# Mutations in an antibody Fv against HypA

The target was the bacterial hydrogenase maturation nickel metallochaperone HypA.

Target sequence: MCDCGSSRTPGSGPFASGRELVEFVLNAHGGTVALSELPGGGLEHDCQGCGSHFVLKTFVQSCPACGGVHAVSPPRADDPQAIQYAGKDFALQLAA

Starting Fv, with VH and VL each numbered sequentially: VH: QITLKESGPTLVKPTQTLTLTCTFSGFSLTTRELEISWIRQPPGKALEWLASIFSYGFKLYNPSLKSRLTVTKDTSKNQVVLTMTNMDPVDTATYYCARSLGFEFDYWGQGTLVTVSS VL: DIQMTQSPSSLSTSVGDRVTITCRASQDIGDFLAWYQQKPGKAPKLLIYDATSLASGVASRFSGSGSGTDFTFTISSLQPEDVATYFCQQEYFYIPTFGQGTKLEIK

Predicted structure:
Amino acid sequence: MCDCGSSRTPGSGPFASGRELVEFVLNAHGGTVALSELPGGGLEHDCQGCGSHFVLKTFVQSCPACGGVHAVSPPRADDPQAIQYAGKDFALQLAA
Amino acid sequence: QITLKESGPTLVKPTQTLTLTCTFSGFSLTTRELEISWIRQPPGKALEWLASIFSYGFKLYNPSLKSRLTVTKDTSKNQVVLTMTNMDPVDTATYYCARSLGFEFDYWGQGTLVTVSS
Amino acid sequence: DIQMTQSPSSLSTSVGDRVTITCRASQDIGDFLAWYQQKPGKAPKLLIYDATSLASGVASRFSGSGSGTDFTFTISSLQPEDVATYFCQQEYFYIPTFGQGTKLEIK
């Protein structure tokens, strides 16, 4: 049973999946959320692109092994199962 | 019966620091998507969001006011505290704390009018 | 940030009339829009979330529609207790902003 907060329909904004969620978090709060540290030292998980284990330490982070971009939104920031993956064709742009 | 209540000074002089406390009951700030926010309303004007704090300690601030704002929580006391530095007469407003579960503010305190005047 | 513009700023109409208030966002916010009722001296009360969803315990005469940039709030048949100011609110990208409000009165 998941108590996911608001009664919003899954699949939009901070509750989106995949690339849509990653892009939402990248734009959140003028871009400052993406660089912010997650609570408790981050979330351990396996990269959805390559399977390498790593810790997501910020709301958006690239896998150190393959560069796959992952994100979690503020409402779900303590749940490793909420981590979303942008897909193979997505690259993180640092100078935007 | 979820309730929130703002407390603190109602009159502040220019340049002073305002400290407001939100005390809430009927819930605890422990659910992962739950946040407490501070929102103000100048007389006759639109509501303005100031700051939010999540149960896990993550904080967000209105970018135009960030240098003046600090929000903290004491989960055991069911309290959230807002500090706003360098008050000015334009900061005169009713200050609300409100609860959000995800996005919308579903419960609000009654508000406290803070007047900034020499 | 995303500016919300409401119209009209005030409205005077009769009990039983249909009331329509609009809110326009300065950029696409999907369906991330809420509507609030605020009576004099009171805090806002949530009526509509996700642009169209009725909050718990809210009368069915209240409704919302729209997505993207243009949103409409409707009271199907105005009741005396509906005299209030109504606000829209968005939080796309986690910076909440509010409309300036529409003051609703009965003739």
């Amino acid at each position: 049973m998941c108590d996911c907060g608001s009664s919003r329909t899954p699949g939009s904004g901070p509750f989106a999946s995949g690339r849509e969620l990653v892009e939402f978090v990248l734009n959140a709060h003028g871009g400052t959320v993406a660089l912010s540290e997650l609570p408790g030292g981050g979330l351990e998980h396996d990269c959805q692109g390559c399977g390498s284990h790593f810790v997501l330490k910020t709301f958006v982070q690239s896998c150190p092994a393959c560069g796959g971009v992952h994100a979690v939104s503020p409402p779900r920031a303590d749940d490793p199962q909420a981590i979303q993956y942008a897909g193979k064709d997505f690259a993180l742009q640092l100078a935007a | 019966q979820i309730t929130l209540k703002e407390s603190g000074p109602t009159l502040v002089k220019p340049t002073q620091t305002l400290t407001l406390t939100c005390t809430f009951s009927g819930f605890s700030l422990t659910t992962r998507e739950l946040e407490i926010s501070w929102i103000r309303q100048p007389p006759g004007k639109a509501l303005e969001w100031l700051a939010s704090i999540f149960s896990y300690g993550f904080k967000l601030y209105n970018p135009s006011l960030k240098s003046r704002l600090t929000v903290t929580k004491d989960t055991s006391k069911n309290q959230v505290v807002l500090t706003m530095t360098n008050m000015d007469p334009v900061d005169t407003a009713t200050y609300y704390c409100a609860r959000s579960l995800g996005f919308e503010f579903d419960y609000w305190g009654q508000g406290t009018l803070v007047t900034v005047s020499s | 940030d995303i500016q919300m513009t409401q119209s009209p700023s005030s409205l005077s109409t009769s009990v039983g009339d249909r009331v329509t208030i609009t809110c326009r966002a300065s950029q696409d916010i999907g369906d991330f829009l809420a509507w609030y009722q605020q009576k004099p001296g009171k805090a806002p009360k949530l009526l509509i979330y996700d642009a169209t969803s009725l909050a718990s315990g809210v009368a069915s005469r209240f409704s919302g529609s729209g997505s993207g940039t243009d949103f409409t709030f409707t009271i199907s048949s105005l009741q005396p207790e509906d005299v209030a100011t109504y606000f829209c609110q968005q939080e796309y990208f986690y910076i909440p902003t509010f409309g300036q409000g529409t003051k609703l009165e009965i003739k």

All structures and effects on binding described here were predicted by computer rather than measured.

## 1. VH position 54

The first mutant changed F to V at position 54 of VH. In the starting design, the initial reference, this ring lay against target P74 and P75. With valine, the binder was predicted to hold the target far less firmly. The mutant could not be placed reliably, but aromatic faces pair well with proline rings, and a short, branched side chain probably could not substitute.

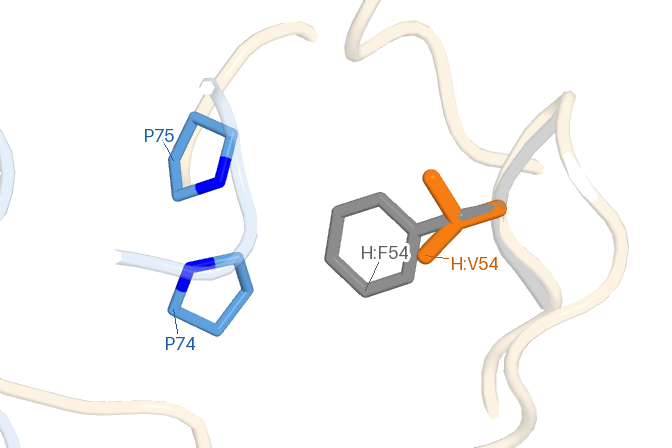
VH F to V at position 54, overlaid on the reference pose, with the old side chain gray, the new one orange, and target P74 and P75 blue. These views use one predicted model apiece and draw its polar contacts as dashes; the text goes by what most predictions agree on, which may be fewer bonds.

## 2. VH position 58

F to W at position 58 of VH enlarged a ring that contacted target S36, F59 and P74. Predicted affinity stayed about level with the reference, and F58 was kept. Tryptophan still met target F59 and P74, and traded S36 for V33 and P39. Elsewhere, target R8 gained a hydrogen bond with the VH G102 backbone and a contact with VL E91. The site apparently accommodated a larger ring without rewarding it.

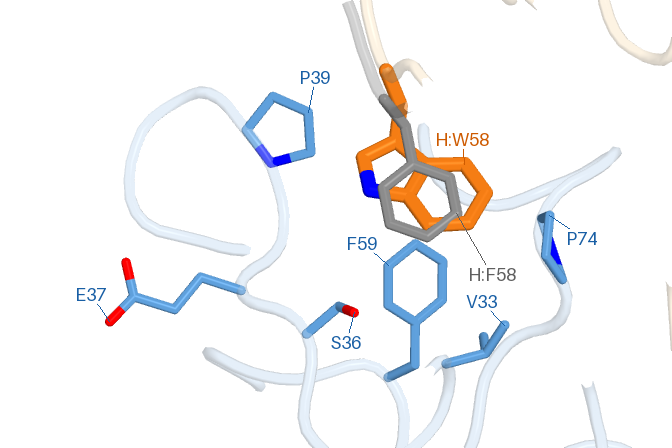
VH F to W at position 58, among target V33, S36, P39, F59 and P74.

## 3. VH positions 58 and 103

This mutant paired F to I at position 58 with F to W at position 103, both in VH. F58 rested on target S36, F59 and P74, while F103 had no consistent target partner. Engagement was predicted to be severely impaired. No dependable binding geometry emerged, so either the missing ring at 58 or the added bulk at 103 could have been responsible.

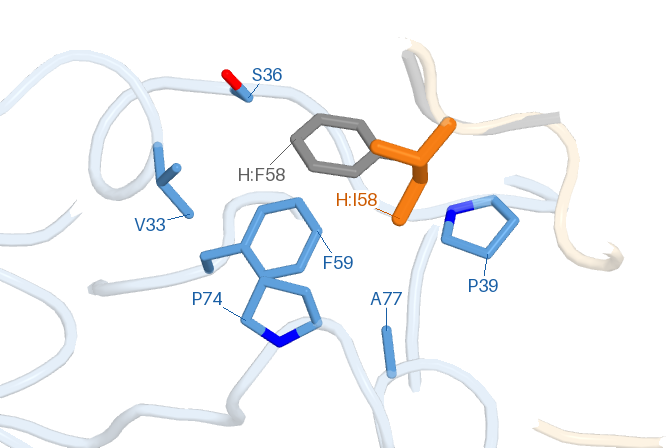
VH F to I at position 58, overlaid on the reference pose near target S36, F59 and P74.

## 4. VH position 60 and VL position 93

L to F at position 60 of VH accompanied F to Q at position 93 of VL. The leucine touched target H29; the phenylalanine touched target N27 and shared a backbone hydrogen bond with H29. The computed verdict was a probable impairment. The new contacts were uncertain, and the effects of the two mutations could not be separated.

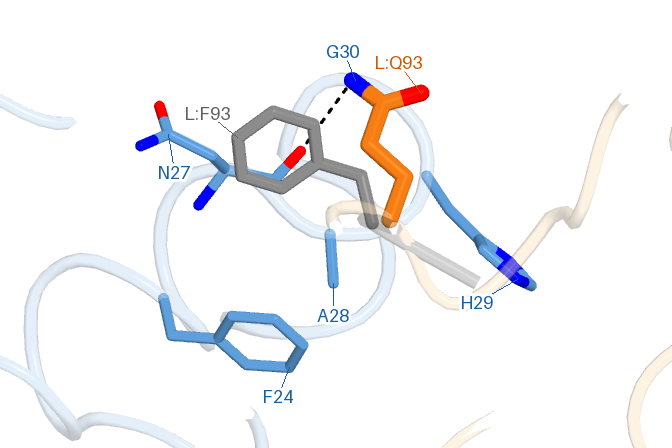
VL F to Q at position 93, beside target F24, N27, A28 and H29.

## 5. VH position 60

L to N at position 60 of VH, alone this time, altered the side chain lying against target H29. The mutation was expected to weaken the complex. No trustworthy arrangement was found, but asparagine is close to leucine in size and much more polar, suggesting that a nonpolar surface against the histidine mattered.

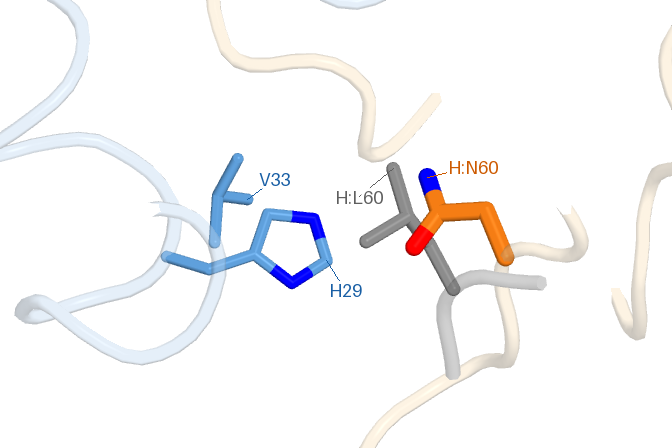
VH L to N at position 60, with target H29 and V33.

## 6. VH position 58 and VL position 94

F to S at position 58 of VH came with Y to K at position 94 of VL. F58 met target S36, F59 and P74. Y94 lay among target P14, F24, P74 and P75, with its backbone hydrogen-bonded to H29. The mutant was expected to bind far less tightly. Its placement was unresolved, though putting polar side chains where two rings had covered largely nonpolar surface was a plausible cause.

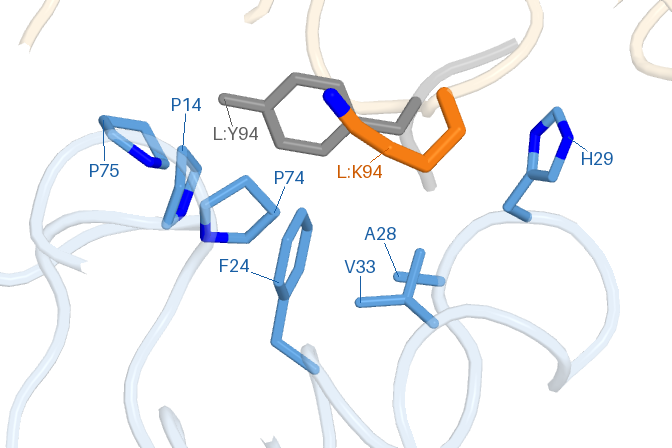
VL Y to K at position 94, overlaid on the reference pose among target P14, F24, H29, P74 and P75.

## 7. VH position 54 and VL position 94

Here F to I at position 54 of VH joined Y to F at position 94 of VL. Both original rings contacted target P74 and P75, and Y94 also reached P14, F24 and H29. The binder was predicted to hold on much less firmly, and gave no reliable contacts to inspect. The earlier valine result made the loss of VH F54 a likely contributor, but a role for the tyrosine hydroxyl could not be excluded.

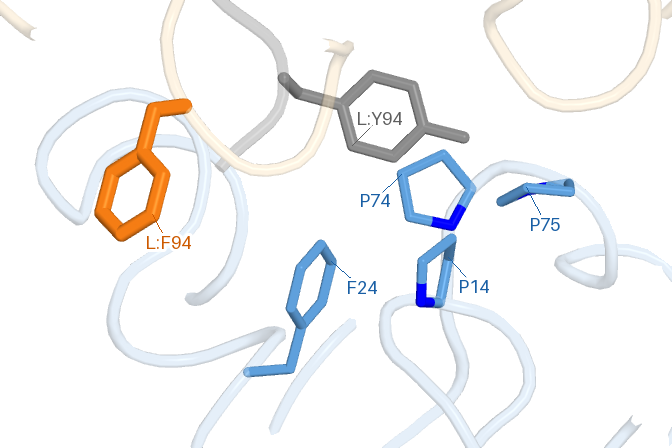
VL Y to F at position 94, overlaid on the reference pose with target P14, F24, P74 and P75.

## 8. VH position 33

E to D at position 33 of VH shortened a residue that formed a salt bridge with target R76 and touched F15 and P75. Predicted affinity fell below that of the reference. The new geometry was uncertain. Since aspartate keeps the charge but is one methylene shorter, the result suggested that reach mattered.

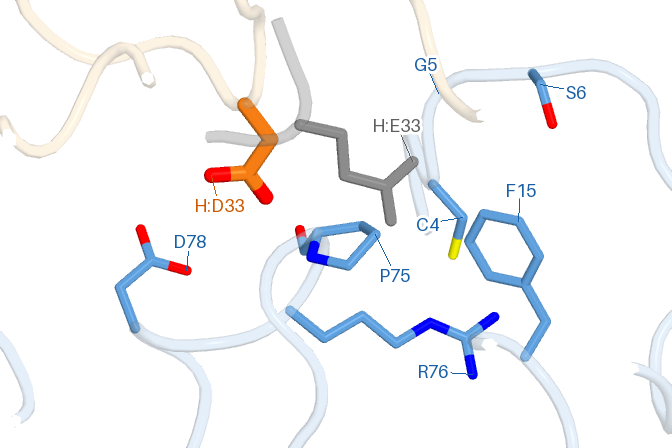
VH E to D at position 33, overlaid on the reference pose near target F15, P75 and R76.

## 9. VH position 60 and VL position 32

L to Y at position 60 of VH was combined with F to Y at position 32 of VL. The leucine contacted target H29, and the phenylalanine covered target S12 and G13. With both tyrosines, engagement was predicted to suffer. The complex could not be modelled confidently. Both mutants with a ring at VH 60 had now fared poorly, hinting at crowding, although each carried a second mutation.

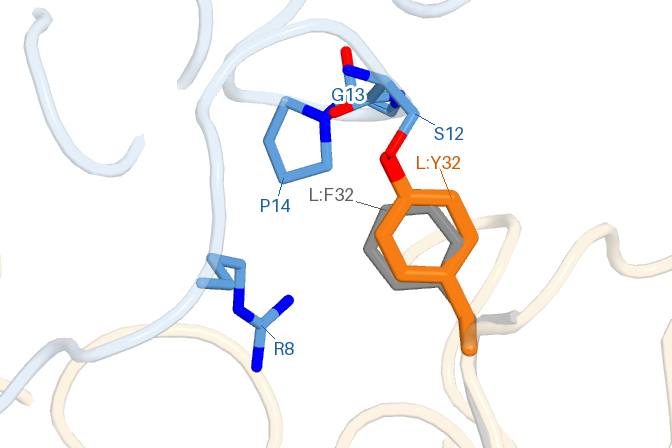
VL F to Y at position 32, beside target R8, S12, G13 and P14.

## 10. VH position 58

F to L at position 58 of VH replaced the ring beside target S36, F59 and P74 with an aliphatic group. The prediction was a probable impairment. No clear binding mode emerged, but given that tryptophan had been tolerated, this patch seemed to need a broad aromatic surface, with hydrophobicity alone falling short.

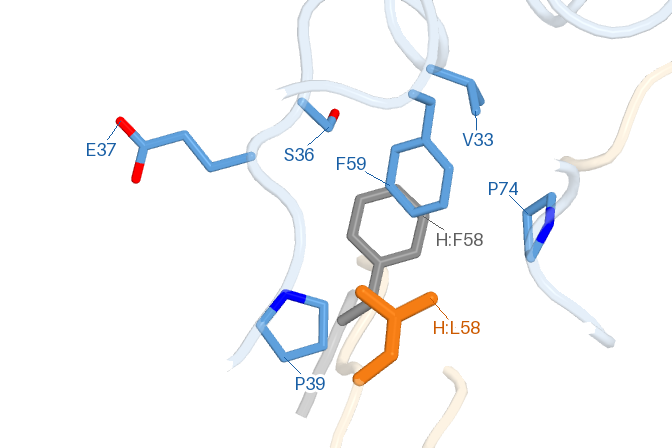
VH F to L at position 58, among target V33, S36, F59 and P74.

## 11. VL positions 50 and 93

This mutant carried D to N at position 50 and F to L at position 93, both in VL. D50 formed a salt bridge with target R8, while F93 touched target N27 and bonded to H29 backbone to backbone. The pair was expected to strengthen the complex, and the mutant became the reference.

N50 lay against target R8 and hydrogen-bonded to it. L93 kept the earlier contacts and added target A28. Leucine may have fitted this stretch more closely while the neutral amide still satisfied the arginine, but neither mutation could be credited alone.

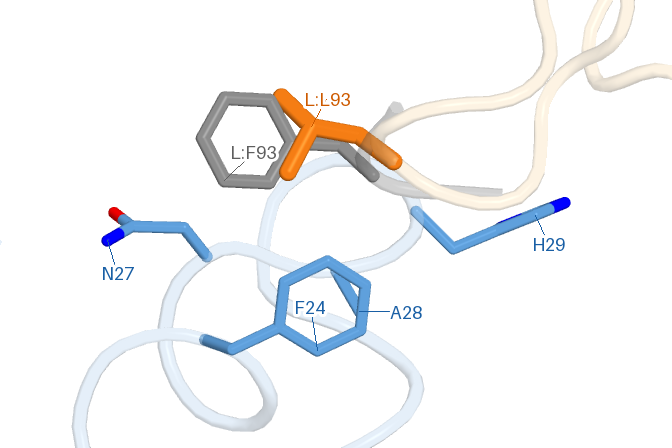
VL F to L at position 93, with target F24, N27, A28 and H29.

## 12. VH position 61 and VL position 93

On the new reference, Y to F at position 61 of VH was paired with L to K at position 93 of VL. Y61 only grazed target H29, whereas L93 engaged N27, A28 and H29. The binder was expected to bind far less tightly. F61 remained peripheral, but K93 merely brushed leucine's former partners and lacked the backbone hydrogen bond, making lysine the likelier cause.

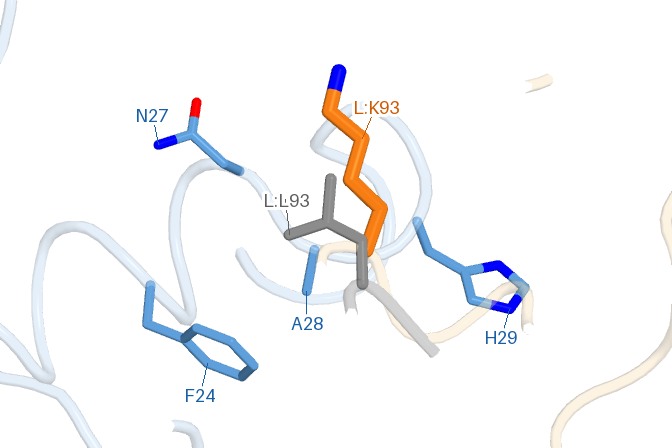
VL L to K at position 93, near target F24, N27, A28 and H29.

## 13. VL position 93

L to G at position 93 of VL removed the side chain resting on target N27 and A28. The binder's predicted hold became much weaker. No reliable placement was obtained; both the lost packing and glycine's greater backbone freedom could have contributed.

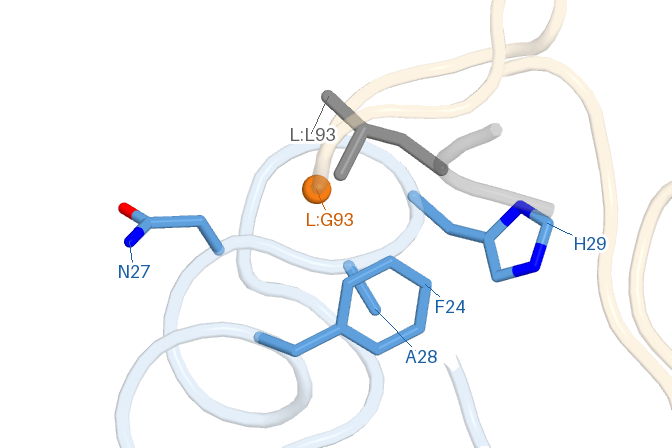
VL L to G at position 93, alongside target F24, N27, A28 and H29.

## 14. VH position 61 and VL position 49

Y to N at position 61 of VH came with Y to V at position 49 of VL. The first tyrosine skimmed target H29, and the second, a framework residue, contacted target S7. Predicted affinity was roughly retained, and the reference stayed unchanged. N61 still grazed H29, while V49 had no persistent target contact. Neither ring appeared essential.

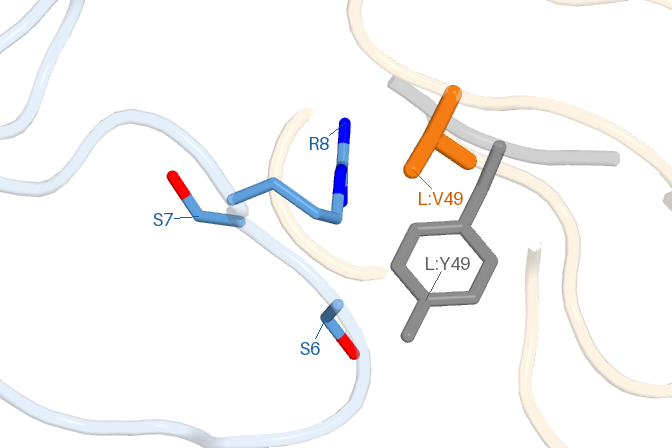
VL Y to V at position 49, with target S6, S7 and R8.

## 15. VL position 93

L to A at position 93 of VL left a methyl group where leucine had met target N27 and A28. Engagement was predicted to be greatly impaired. Alanine preserved the backbone hydrogen bond with target H29 but lost the packing. That bond alone was apparently insufficient, and missing side-chain bulk offered a common explanation for alanine and glycine.

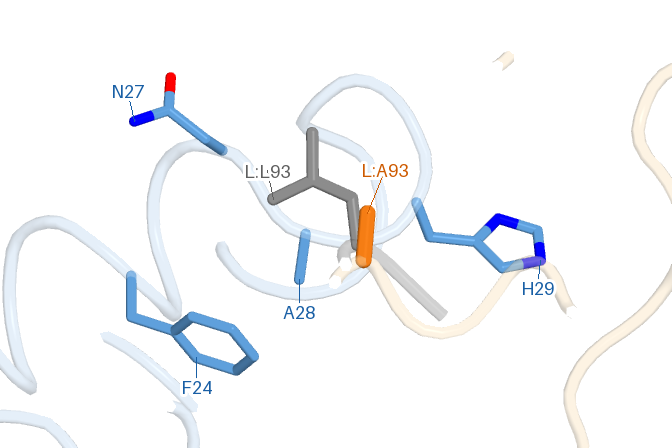
VL L to A at position 93, beside target F24, N27, A28 and H29.

## 16. VH position 32

R to S at position 32 of VH replaced an arginine that lay against target D78 and D79 and formed salt bridges with them. The computed verdict was a probable improvement, and this mutant became the reference.

Serine touched target D78 and hydrogen-bonded to both D78 and the P75 backbone, while neighbouring VH E33 lost its contact with target F15. Exposed salt bridges often yield little after the costs of shedding water and immobilizing a long side chain, so a compact hydrogen-bonding residue may have suited this loop better.

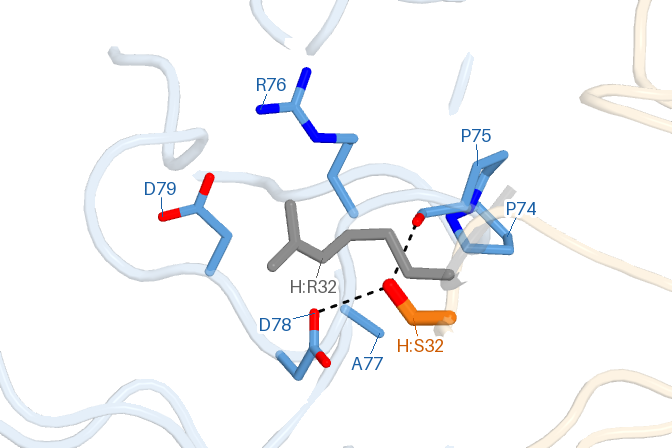
VH R to S at position 32, next to target P75, R76, D78 and D79.

## 17. VH positions 54 and 60

F to I at position 54 and L to Q at position 60, both in VH, replaced the ring on target P74 and P75 and the leucine on target H29. The mutant was expected to bind much less tightly. Its contacts could not be established, though the result agreed with the earlier single mutants that removed the ring at 54 or put an amide at 60.

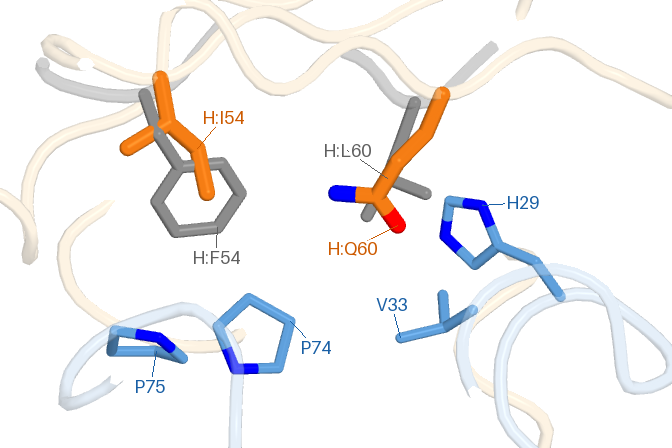
VH F to I at position 54 and L to Q at position 60, with target H29, V33, P74 and P75.

## What the predictions favored

The best design was mutant 16, carrying R to S at position 32 of VH, with D to N at position 50 and F to L at position 93 of VL. Its predicted binding ranked far above that of the starting design, and its interface was modelled with moderate confidence.

Final sequence: VH: QITLKESGPTLVKPTQTLTLTCTFSGFSLTTSELEISWIRQPPGKALEWLASIFSYGFKLYNPSLKSRLTVTKDTSKNQVVLTMTNMDPVDTATYYCARSLGFEFDYWGQGTLVTVSS VL: DIQMTQSPSSLSTSVGDRVTITCRASQDIGDFLAWYQQKPGKAPKLLIYNATSLASGVASRFSGSGSGTDFTFTISSLQPEDVATYFCQQEYLYIPTFGQGTKLEIK

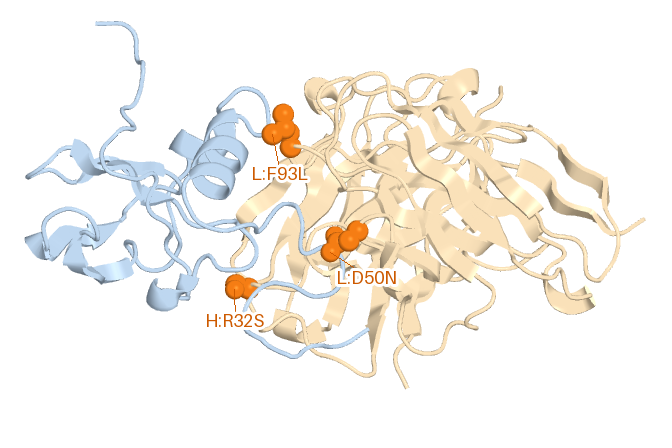
The final complex, with the target pale blue, the binder pale orange, and side chains that differ from the start as orange spheres.

The predictions favored aromatic rings around target P74 and P75, supplied by VH F54, Y56 and F58 and VL Y94. Single mutants supported this at VH 54 and 58, with tryptophan acceptable at 58. VL Y94 was changed only in pairs, and VH Y56 was never varied.

Along target F24 to H29, medium-sized nonpolar side chains fared best: leucine at VL 93, which reached F24, N27 and A28 in the final model, and leucine at VH 60, against H29.

At the target's charged residues, the predictions favored glutamate at VH 33 for R76 and serine at VH 32 for D78. Target R8 ended up in salt bridges with VH E104 and VL E91, and an acid at VL 50 appeared dispensable, as did the tyrosines at VH 61 and VL 49.

The changes to avoid, on this computed evidence, were aliphatic replacements at VH 54 or 58, a shorter acid at VH 33, an amide or possibly a ring at VH 60, and glycine, alanine or probably lysine at VL 93.